Engineer: The target is the ATP synthase epsilon chain: MSALKVELVAADRKVWEGEAASVSARSIDGELGILPGHTPLLGVLVTGDVRIHTGGGTETVTIDSGFLSVDHDRVVIVADNVDAASLTSAQTA

The starting antibody Fv, numbered sequentially along its heavy chain (HC) and light chain (LC), is: VH: EVQLVQSGAEVKKPGESLKISCKGSGYTFTSYLIAWVRQMPGKGLEWMGMIYPGSSDIRYSPSFQGQVTISADKSITTAYLQWSSLKASDTAMYYCARQDRSRGLAADYWGQGTLVTVSS VL: DIVMTQTPLSSPVTLGQPASISCRSSQSGLSELWLKLFSWLQQRPGQPPRLLIYKGSDRFSGVPDRFSGSGAGTDFTLKISRVEAEDVGVYYCMQLGPRSSTFGGGTKVEIK

Predicted structure:
Amino acid sequence: MSALKVELVAADRKVWEGEAASVSARSIDGELGILPGHTPLLGVLVTGDVRIHTGGGTETVTIDSGFLSVDHDRVVIVADNVDAASLTSAQTA
Amino acid sequence: EVQLVQSGAEVKKPGESLKISCKGSGYTFTSYLIAWVRQMPGKGLEWMGMIYPGSSDIRYSPSFQGQVTISADKSITTAYLQWSSLKASDTAMYYCARQDRSRGLAADYWGQGTLVTVSS
Amino acid sequence: DIVMTQTPLSSPVTLGQPASISCRSSQSGLSELWLKLFSWLQQRPGQPPRLLIYKGSDRFSGVPDRFSGSGAGTDFTLKISRVEAEDVGVYYCMQLGPRSSTFGGGTKVEIK
């Protein structure tokens, strides 16, 4: 598959899900970019933007801290203090 | 072999400052985070916070935010935990542990512990 | 913050018999990632803790196969198939979280 299946979770509920061409985020080791075919990774995210590049455009969300897991093109992001309103605003722009 | 060696036991009075250390060896110090864990006498383990020495990213448990300072000196592969003003309730065993969160290794190697006693 | 509720608080066991320790996380719904972030530790009397199980079920190097871990949803279990004298100590579950990490309250395993 040439797409990622992405899931973003805040607190204890799913906030966003969909398919994406790529995901970028700021990790503790610098900028992290995920494309389809990426090897398995469990990344530690710091304060910054998560960018999800979809067919409809780029969804941008600001997080405080989190984890990013990628395995077999499935990306799961668990984050603290996710601003879900930013996702809605980015989609409508 | 991976080792974490902590500084020796401390006996202090309330109001004094203290900085304890955790020296890592046998691995690339900047590639793993160091977590600090408190164990009060007869009690369980409490995660205090961590530092990634390579990036100097530091995070604290909400319970310890503003209560301690975590730091590291990567030139001597040493992490630190410090108090500006100790309280009697700070009496505890303090451990450092190495973590590799990207591999799910929550605490694969532990220091021997530093006993801190705070009493008048 | 994540709360880890561990049961039982004390588990006296006859040598050679099994022991089972449970841990429940206050996080819910996302068992796939939470399992990858879940561990069990052992603390023998007078010693620092040591890692037993990580990623929910993977035994750390040097851990005997009588220890096994499992999890579903927010419920995680450590089993010791045949308790030996060296297994005496306190067992802690640990959950890595986005901002911080959390230990369970501990389960004391002792020989009766």

Analyst: Every structure and binding outcome discussed here is a computational prediction, not a measurement.

Engineer: How does the first mutant, HC p.Tyr52Leu + LC p.Gln27Glu, compare with the start?

Analyst: It ranks worse, so the start remains the working design. HC Tyr52 in CDR-H2 rests against target Ile28, and LC Gln27 in CDR-L1 grazes target Ala11 and Asp12. The mutant cannot be placed reliably; losing the ring or adding negative charge near an aspartate could be responsible.

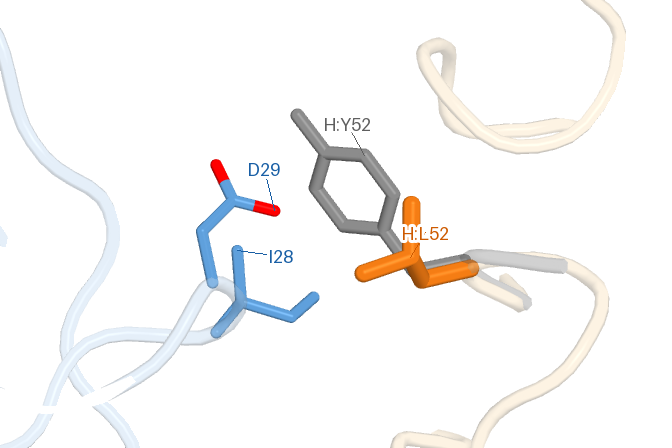
HC p.Tyr52Leu near target Ile28 and Asp29, with the old side chain gray, the new one orange and target residues blue. Throughout, dashed lines are the polar contacts of just the one model drawn; a bond that most other predictions lack is treated as absent in the text.

Engineer: What about HC p.Gly104Tyr + LC p.Pro98Asp?

Analyst: Predicted binding is far worse, with no dependable pose. HC Gly104 in CDR-H3 skims target Leu42. LC Pro98 in CDR-L3 makes a backbone hydrogen bond to target Ser65 and lies against Val78, Ala79 and Asp80. Tyrosine may crowd the interface, or aspartate may repel target Asp80.

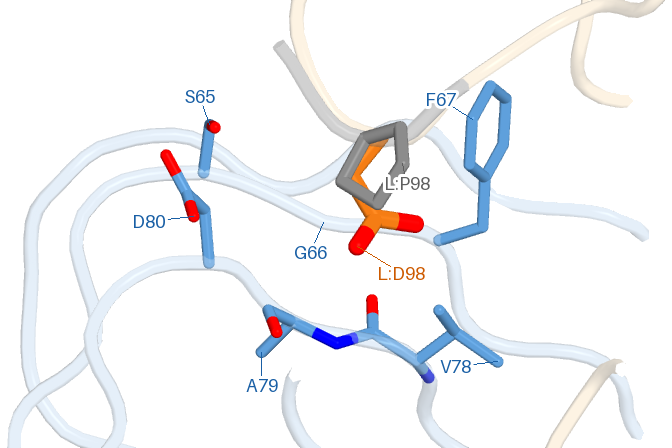
LC p.Pro98Asp beside target Ser65, Val78, Ala79 and Asp80.

Engineer: And LC p.Glu32Tyr + LC p.Gly97Gln?

Analyst: That ranks about the same and is not kept. LC Tyr32 trades glutamate's salt bridge with target Arg74 for packing against Arg74 and Val76, while LC position 97 still only brushes target Phe67. New contacts elsewhere, including a salt bridge from LC Lys36 to target Asp71, bring no net advantage.

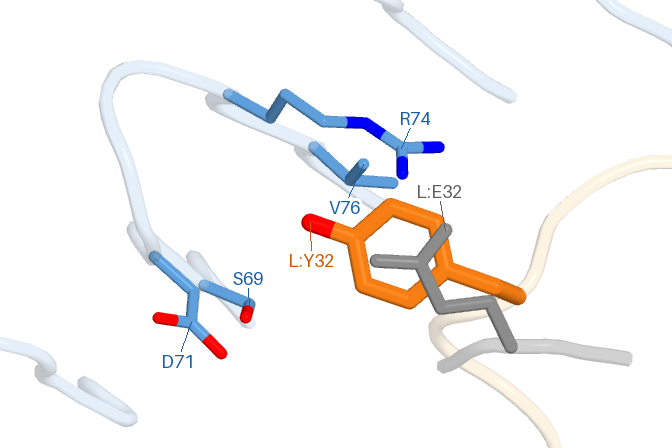
LC p.Glu32Tyr with target Arg74 and Val76.

Engineer: How does HC p.Ser102Phe + LC p.Arg99Lys fare?

Analyst: It ranks far worse, and its placement is uncertain. Both original CDR3 residues make only glancing contact, HC Ser102 with target Leu42 and LC Arg99 with target Ser65 and Asp80. Those contacts explain little, though phenylalanine may be too bulky.

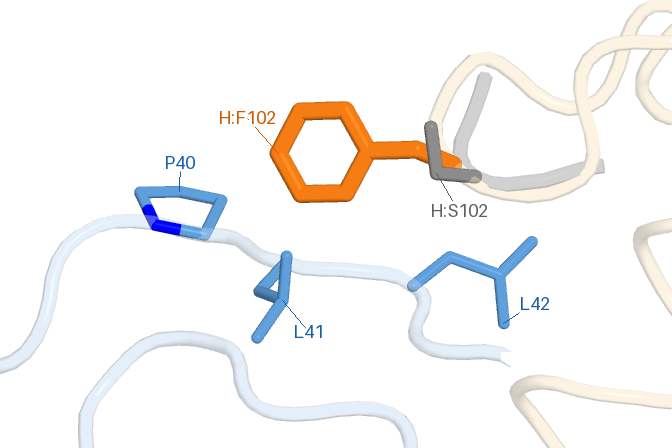
HC p.Ser102Phe near target Pro40, Leu41 and Leu42.

Engineer: What does LC p.Leu33Ile do?

Analyst: It ranks better and becomes the working design. This CDR-L1 position keeps its packing against target Ser69, Val76 and Val78 and adds Phe67, while neighbouring LC Trp34 picks up target Ala11. Isoleucine is similarly hydrophobic but branches nearer the backbone, which seems to fit these strands more closely.

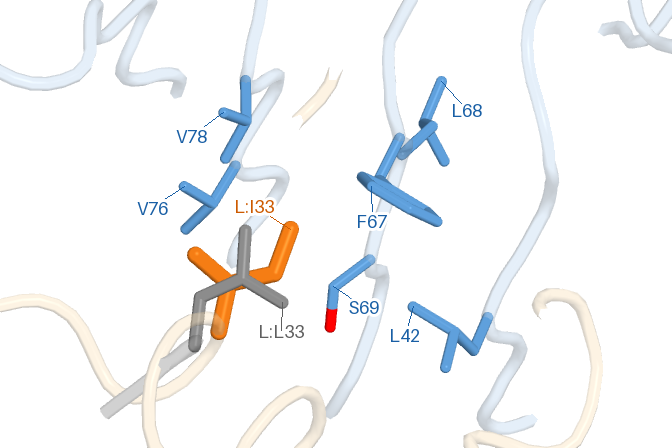
LC p.Leu33Ile among target Phe67, Ser69, Val76 and Val78.

Engineer: In the same loop, what about LC p.Lys36Ile?

Analyst: The mutant is predicted to bind far worse. LC Lys36 donates a hydrogen bond to target Ser69, and with isoleucine no clear binding mode emerges. A shorter, nonpolar side chain cannot make that bond, suggesting that lysine's reach and charged tip matter.

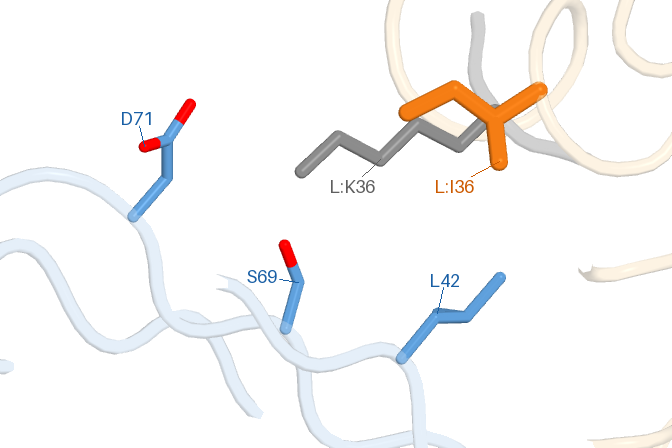
LC p.Lys36Ile with target Leu42, Ser69 and Asp71.

Engineer: And HC p.Arg59Tyr, in CDR-H2?

Analyst: It ranks far worse. HC Arg59 forms a salt bridge with target Asp64, whereas the tyrosine mutant has no trustworthy pose. This spot may prefer a flexible, positive side chain to a rigid ring.

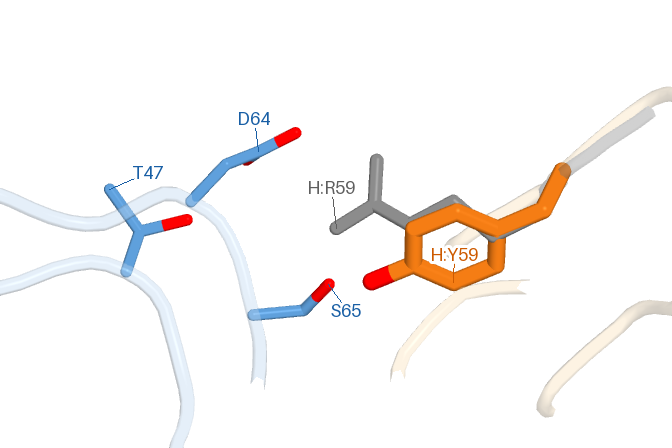
HC p.Arg59Tyr near target Thr47, Asp64 and Ser65.

Engineer: What happens with HC p.Ser102Ile + LC p.Lys36Leu?

Analyst: Expected binding is far worse, and the new contacts are unresolved. HC Ser102 lightly touches target Leu42 and Val44. Leucine cannot replace the hydrogen bond from LC Lys36 to target Ser69, a plausible cause, although the HC edit may contribute.

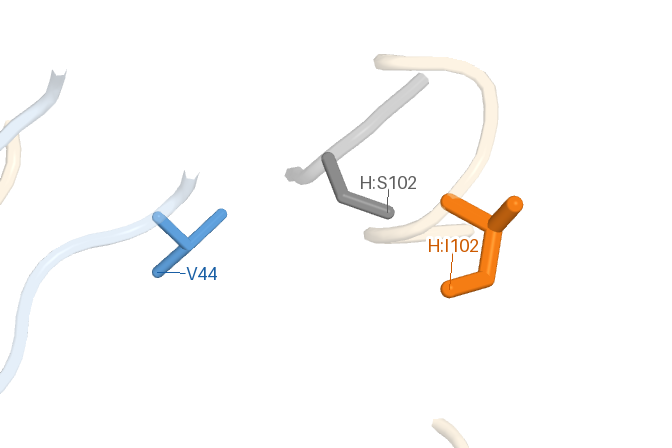
HC p.Ser102Ile beside target Val44.

Engineer: How about LC p.Ile33Gln + LC p.Pro98Tyr?

Analyst: This pair ranks far worse and yields no convincing complex. Both original residues press on the target patch around Val78. Glutamine brings polarity to a largely hydrophobic surface, and tyrosine replaces a compact, loop-constraining proline. Either could spoil the fit.

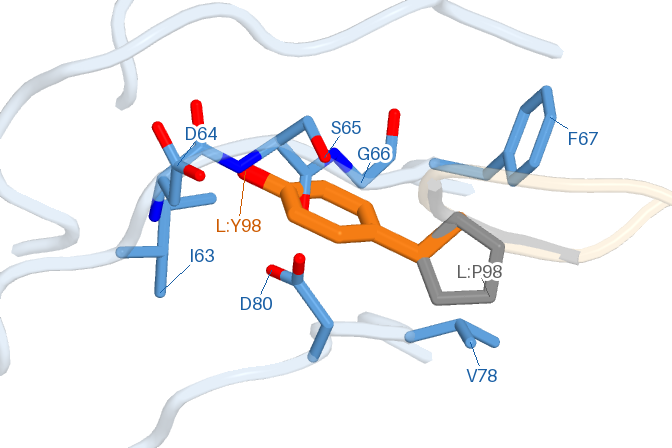
LC p.Pro98Tyr with target Ser65, Phe67, Val78 and Asp80.

Engineer: What is the result for LC p.Leu30Val?

Analyst: The ranking is essentially unchanged, so leucine stays. LC Leu30 in CDR-L1 has no consistent target contact, and valine merely grazes target Glu7. The position appears peripheral enough to tolerate a smaller hydrophobic residue.

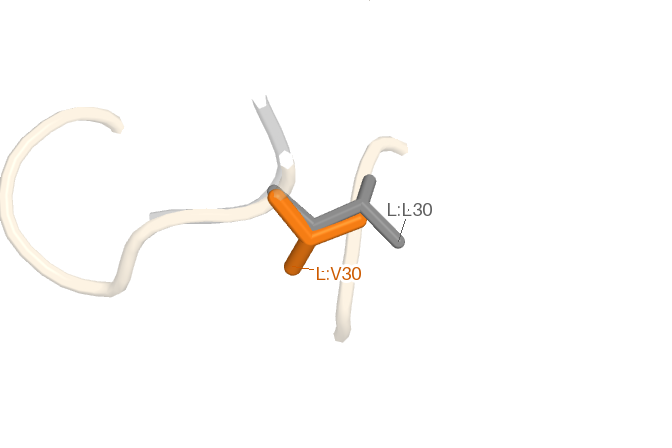
LC p.Leu30Val, with no target residue close enough to draw.

Engineer: And HC p.Arg59His + LC p.Lys36His?

Analyst: It is predicted to bind far worse, without a reliable pose. HC Arg59 reaches target Asp64, and LC Lys36 reaches target Ser69. Histidine is shorter and mostly neutral, so it may serve poorly at either site.

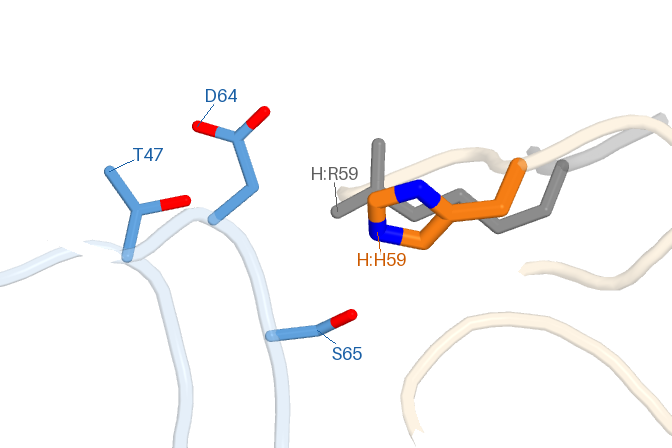
HC p.Arg59His near target Thr47, Asp64 and Ser65.

Engineer: Where does LC p.Ser31Val + LC p.Leu37Trp land?

Analyst: It ranks far worse. In CDR-L1, LC Ser31 skims target Glu7 and Val76, while LC Leu37 nestles against target Leu42 and Phe67. The mutant's geometry is uncertain, but tryptophan may overfill that space; an effect of valine cannot be excluded.

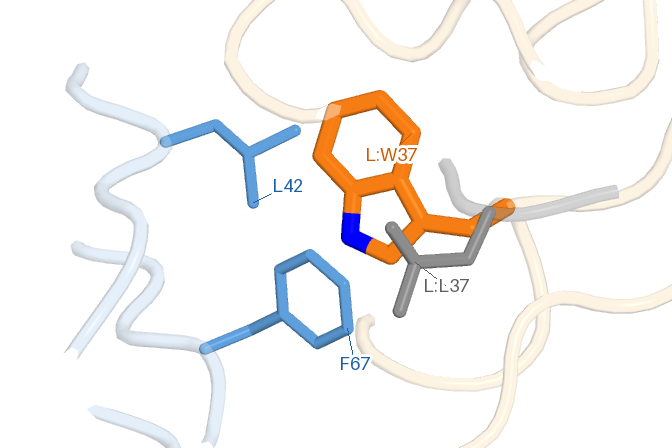
LC p.Leu37Trp beside target Leu42 and Phe67.

Engineer: What about LC p.Ile33Phe + LC p.Leu37Met?

Analyst: Modelled binding is far worse, with no settled arrangement. LC Ile33 and Leu37 both lean on target Phe67. Their replacements are still hydrophobic, which suggests that shape matters at one or both positions.

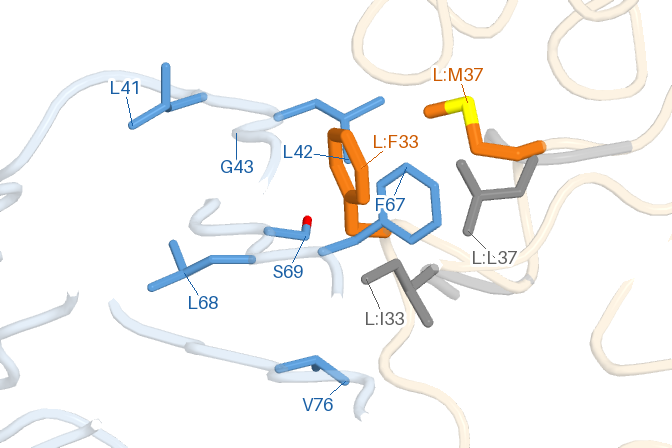
LC p.Ile33Phe + LC p.Leu37Met with target Leu42, Phe67, Ser69 and Val76.

Engineer: How does HC p.Arg59Tyr + LC p.Pro98Met compare?

Analyst: It ranks worse than the working design and cannot be positioned with confidence. It removes the arginine paired with target Asp64 and the proline seated on target Val78, Ala79 and Asp80. The contacts do not explain why the drop is smaller than with HC p.Arg59Tyr alone.

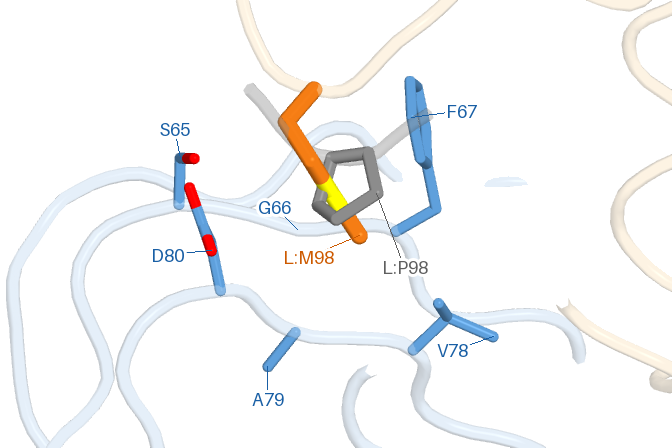
LC p.Pro98Met near target Ser65, Val78, Ala79 and Asp80.

Engineer: And HC p.Asp57Tyr + LC p.Gly29Ser?

Analyst: This mutant ranks far better and becomes the working design. Neither original residue holds a steady target contact. Now HC Tyr57 in CDR-H2 lies against target Ile28 and Val46, hydrophobic partners suited to its ring. LC Ser29 in CDR-L1 hydrogen bonds to the backbone of target Ala10, pairs backbone to backbone with Ala11, and rests against Arg13.

Elsewhere, HC Tyr52 gains packing and a hydrogen bond with target Asp29, and HC Ser55 bonds to the backbone of target Ile28. HC Arg59 loses its salt bridge to target Asp64, and LC Arg99 its packing against target Asp80. Anchoring two separate patches probably outweighs those losses, but neither edit can be credited alone.

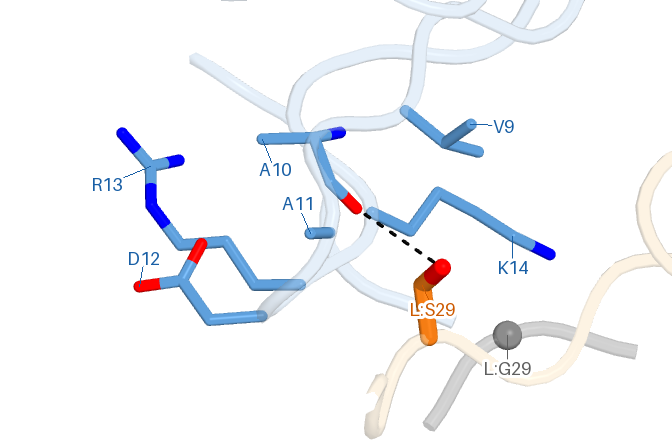
LC p.Gly29Ser alongside target Ala10, Ala11 and Arg13.

Engineer: What comes of HC p.Arg59Lys + HC p.Arg101Lys?

Analyst: It is predicted to bind better, and both edits are carried forward. Like the arginines before them, HC Lys59 brushes target Ser65, and HC Lys101 in CDR-H3 forms a salt bridge with target Asp29 and contacts Val44. LC Arg99 loses a salt bridge to target Asp64, so the contacts leave the gain unexplained.

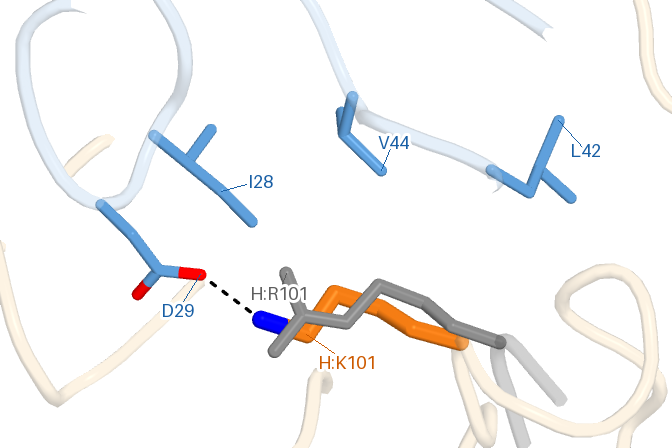
HC p.Arg101Lys with target Ile28, Asp29, Leu42 and Val44.

Engineer: How about LC p.Leu96Arg, in CDR-L3?

Analyst: It ranks worse and is not kept. Both side chains sit against target Phe67, and HC Lys101 gains contact with target Ile28. Presumably leucine suits this hydrophobic spot better than a charge that is costly to bury.

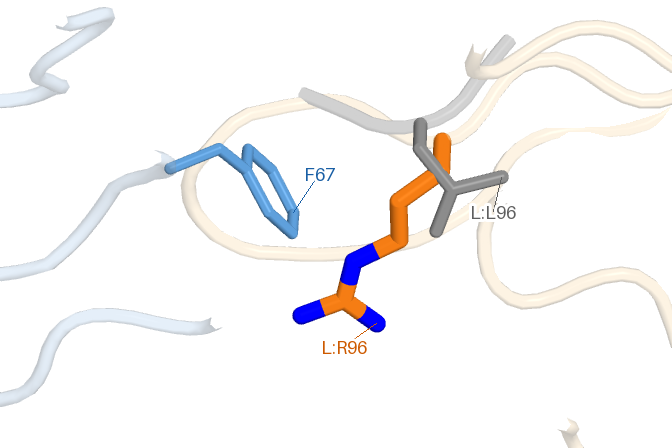
LC p.Leu96Arg beside target Phe67.

Engineer: Which design is best overall?

Analyst: The one carrying HC p.Asp57Tyr + HC p.Arg59Lys + HC p.Arg101Lys + LC p.Gly29Ser + LC p.Leu33Ile. It ranks far better than the start, with a confidently predicted interface. Its sequence is: VH: EVQLVQSGAEVKKPGESLKISCKGSGYTFTSYLIAWVRQMPGKGLEWMGMIYPGSSYIKYSPSFQGQVTISADKSITTAYLQWSSLKASDTAMYYCARQDKSRGLAADYWGQGTLVTVSS VL: DIVMTQTPLSSPVTLGQPASISCRSSQSSLSEIWLKLFSWLQQRPGQPPRLLIYKGSDRFSGVPDRFSGSGAGTDFTLKISRVEAEDVGVYYCMQLGPRSSTFGGGTKVEIK

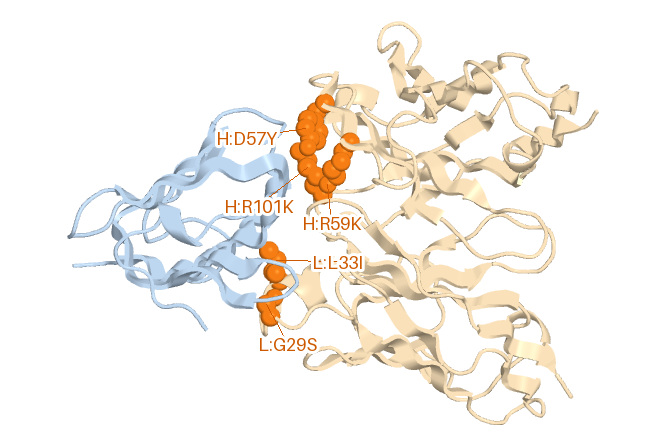
The whole final complex, with the target pale blue, the binder pale orange and the side chains that differ from the start as orange spheres.

Engineer: So what does this target want from a binder?

Analyst: The predictions favor closely fitted hydrophobic residues over target Leu42, Phe67, Val76 and Val78: aliphatic LC Ile33, Leu37 and Leu96 and HC Leu105, with aromatic LC Trp34 and compact LC Pro98. Beside them, LC Lys36 supplies a long hydrogen bond donor for target Ser69.

Around that core, they favor HC Tyr52 and Tyr57 against target Ile28, positive HC Lys101 opposite target Asp29, and small, polar LC Ser28 and Ser29 along the target backbone near Ala11. LC positions 30 and 32 appear more tolerant.

They argue against a nonpolar residue at LC 36, arginine at LC 96 and a ring at HC 59. Extra bulk at HC 102, HC 104, LC 33 or LC 37, and replacing LC Pro98, also look unfavorable, though that evidence comes only from combined edits.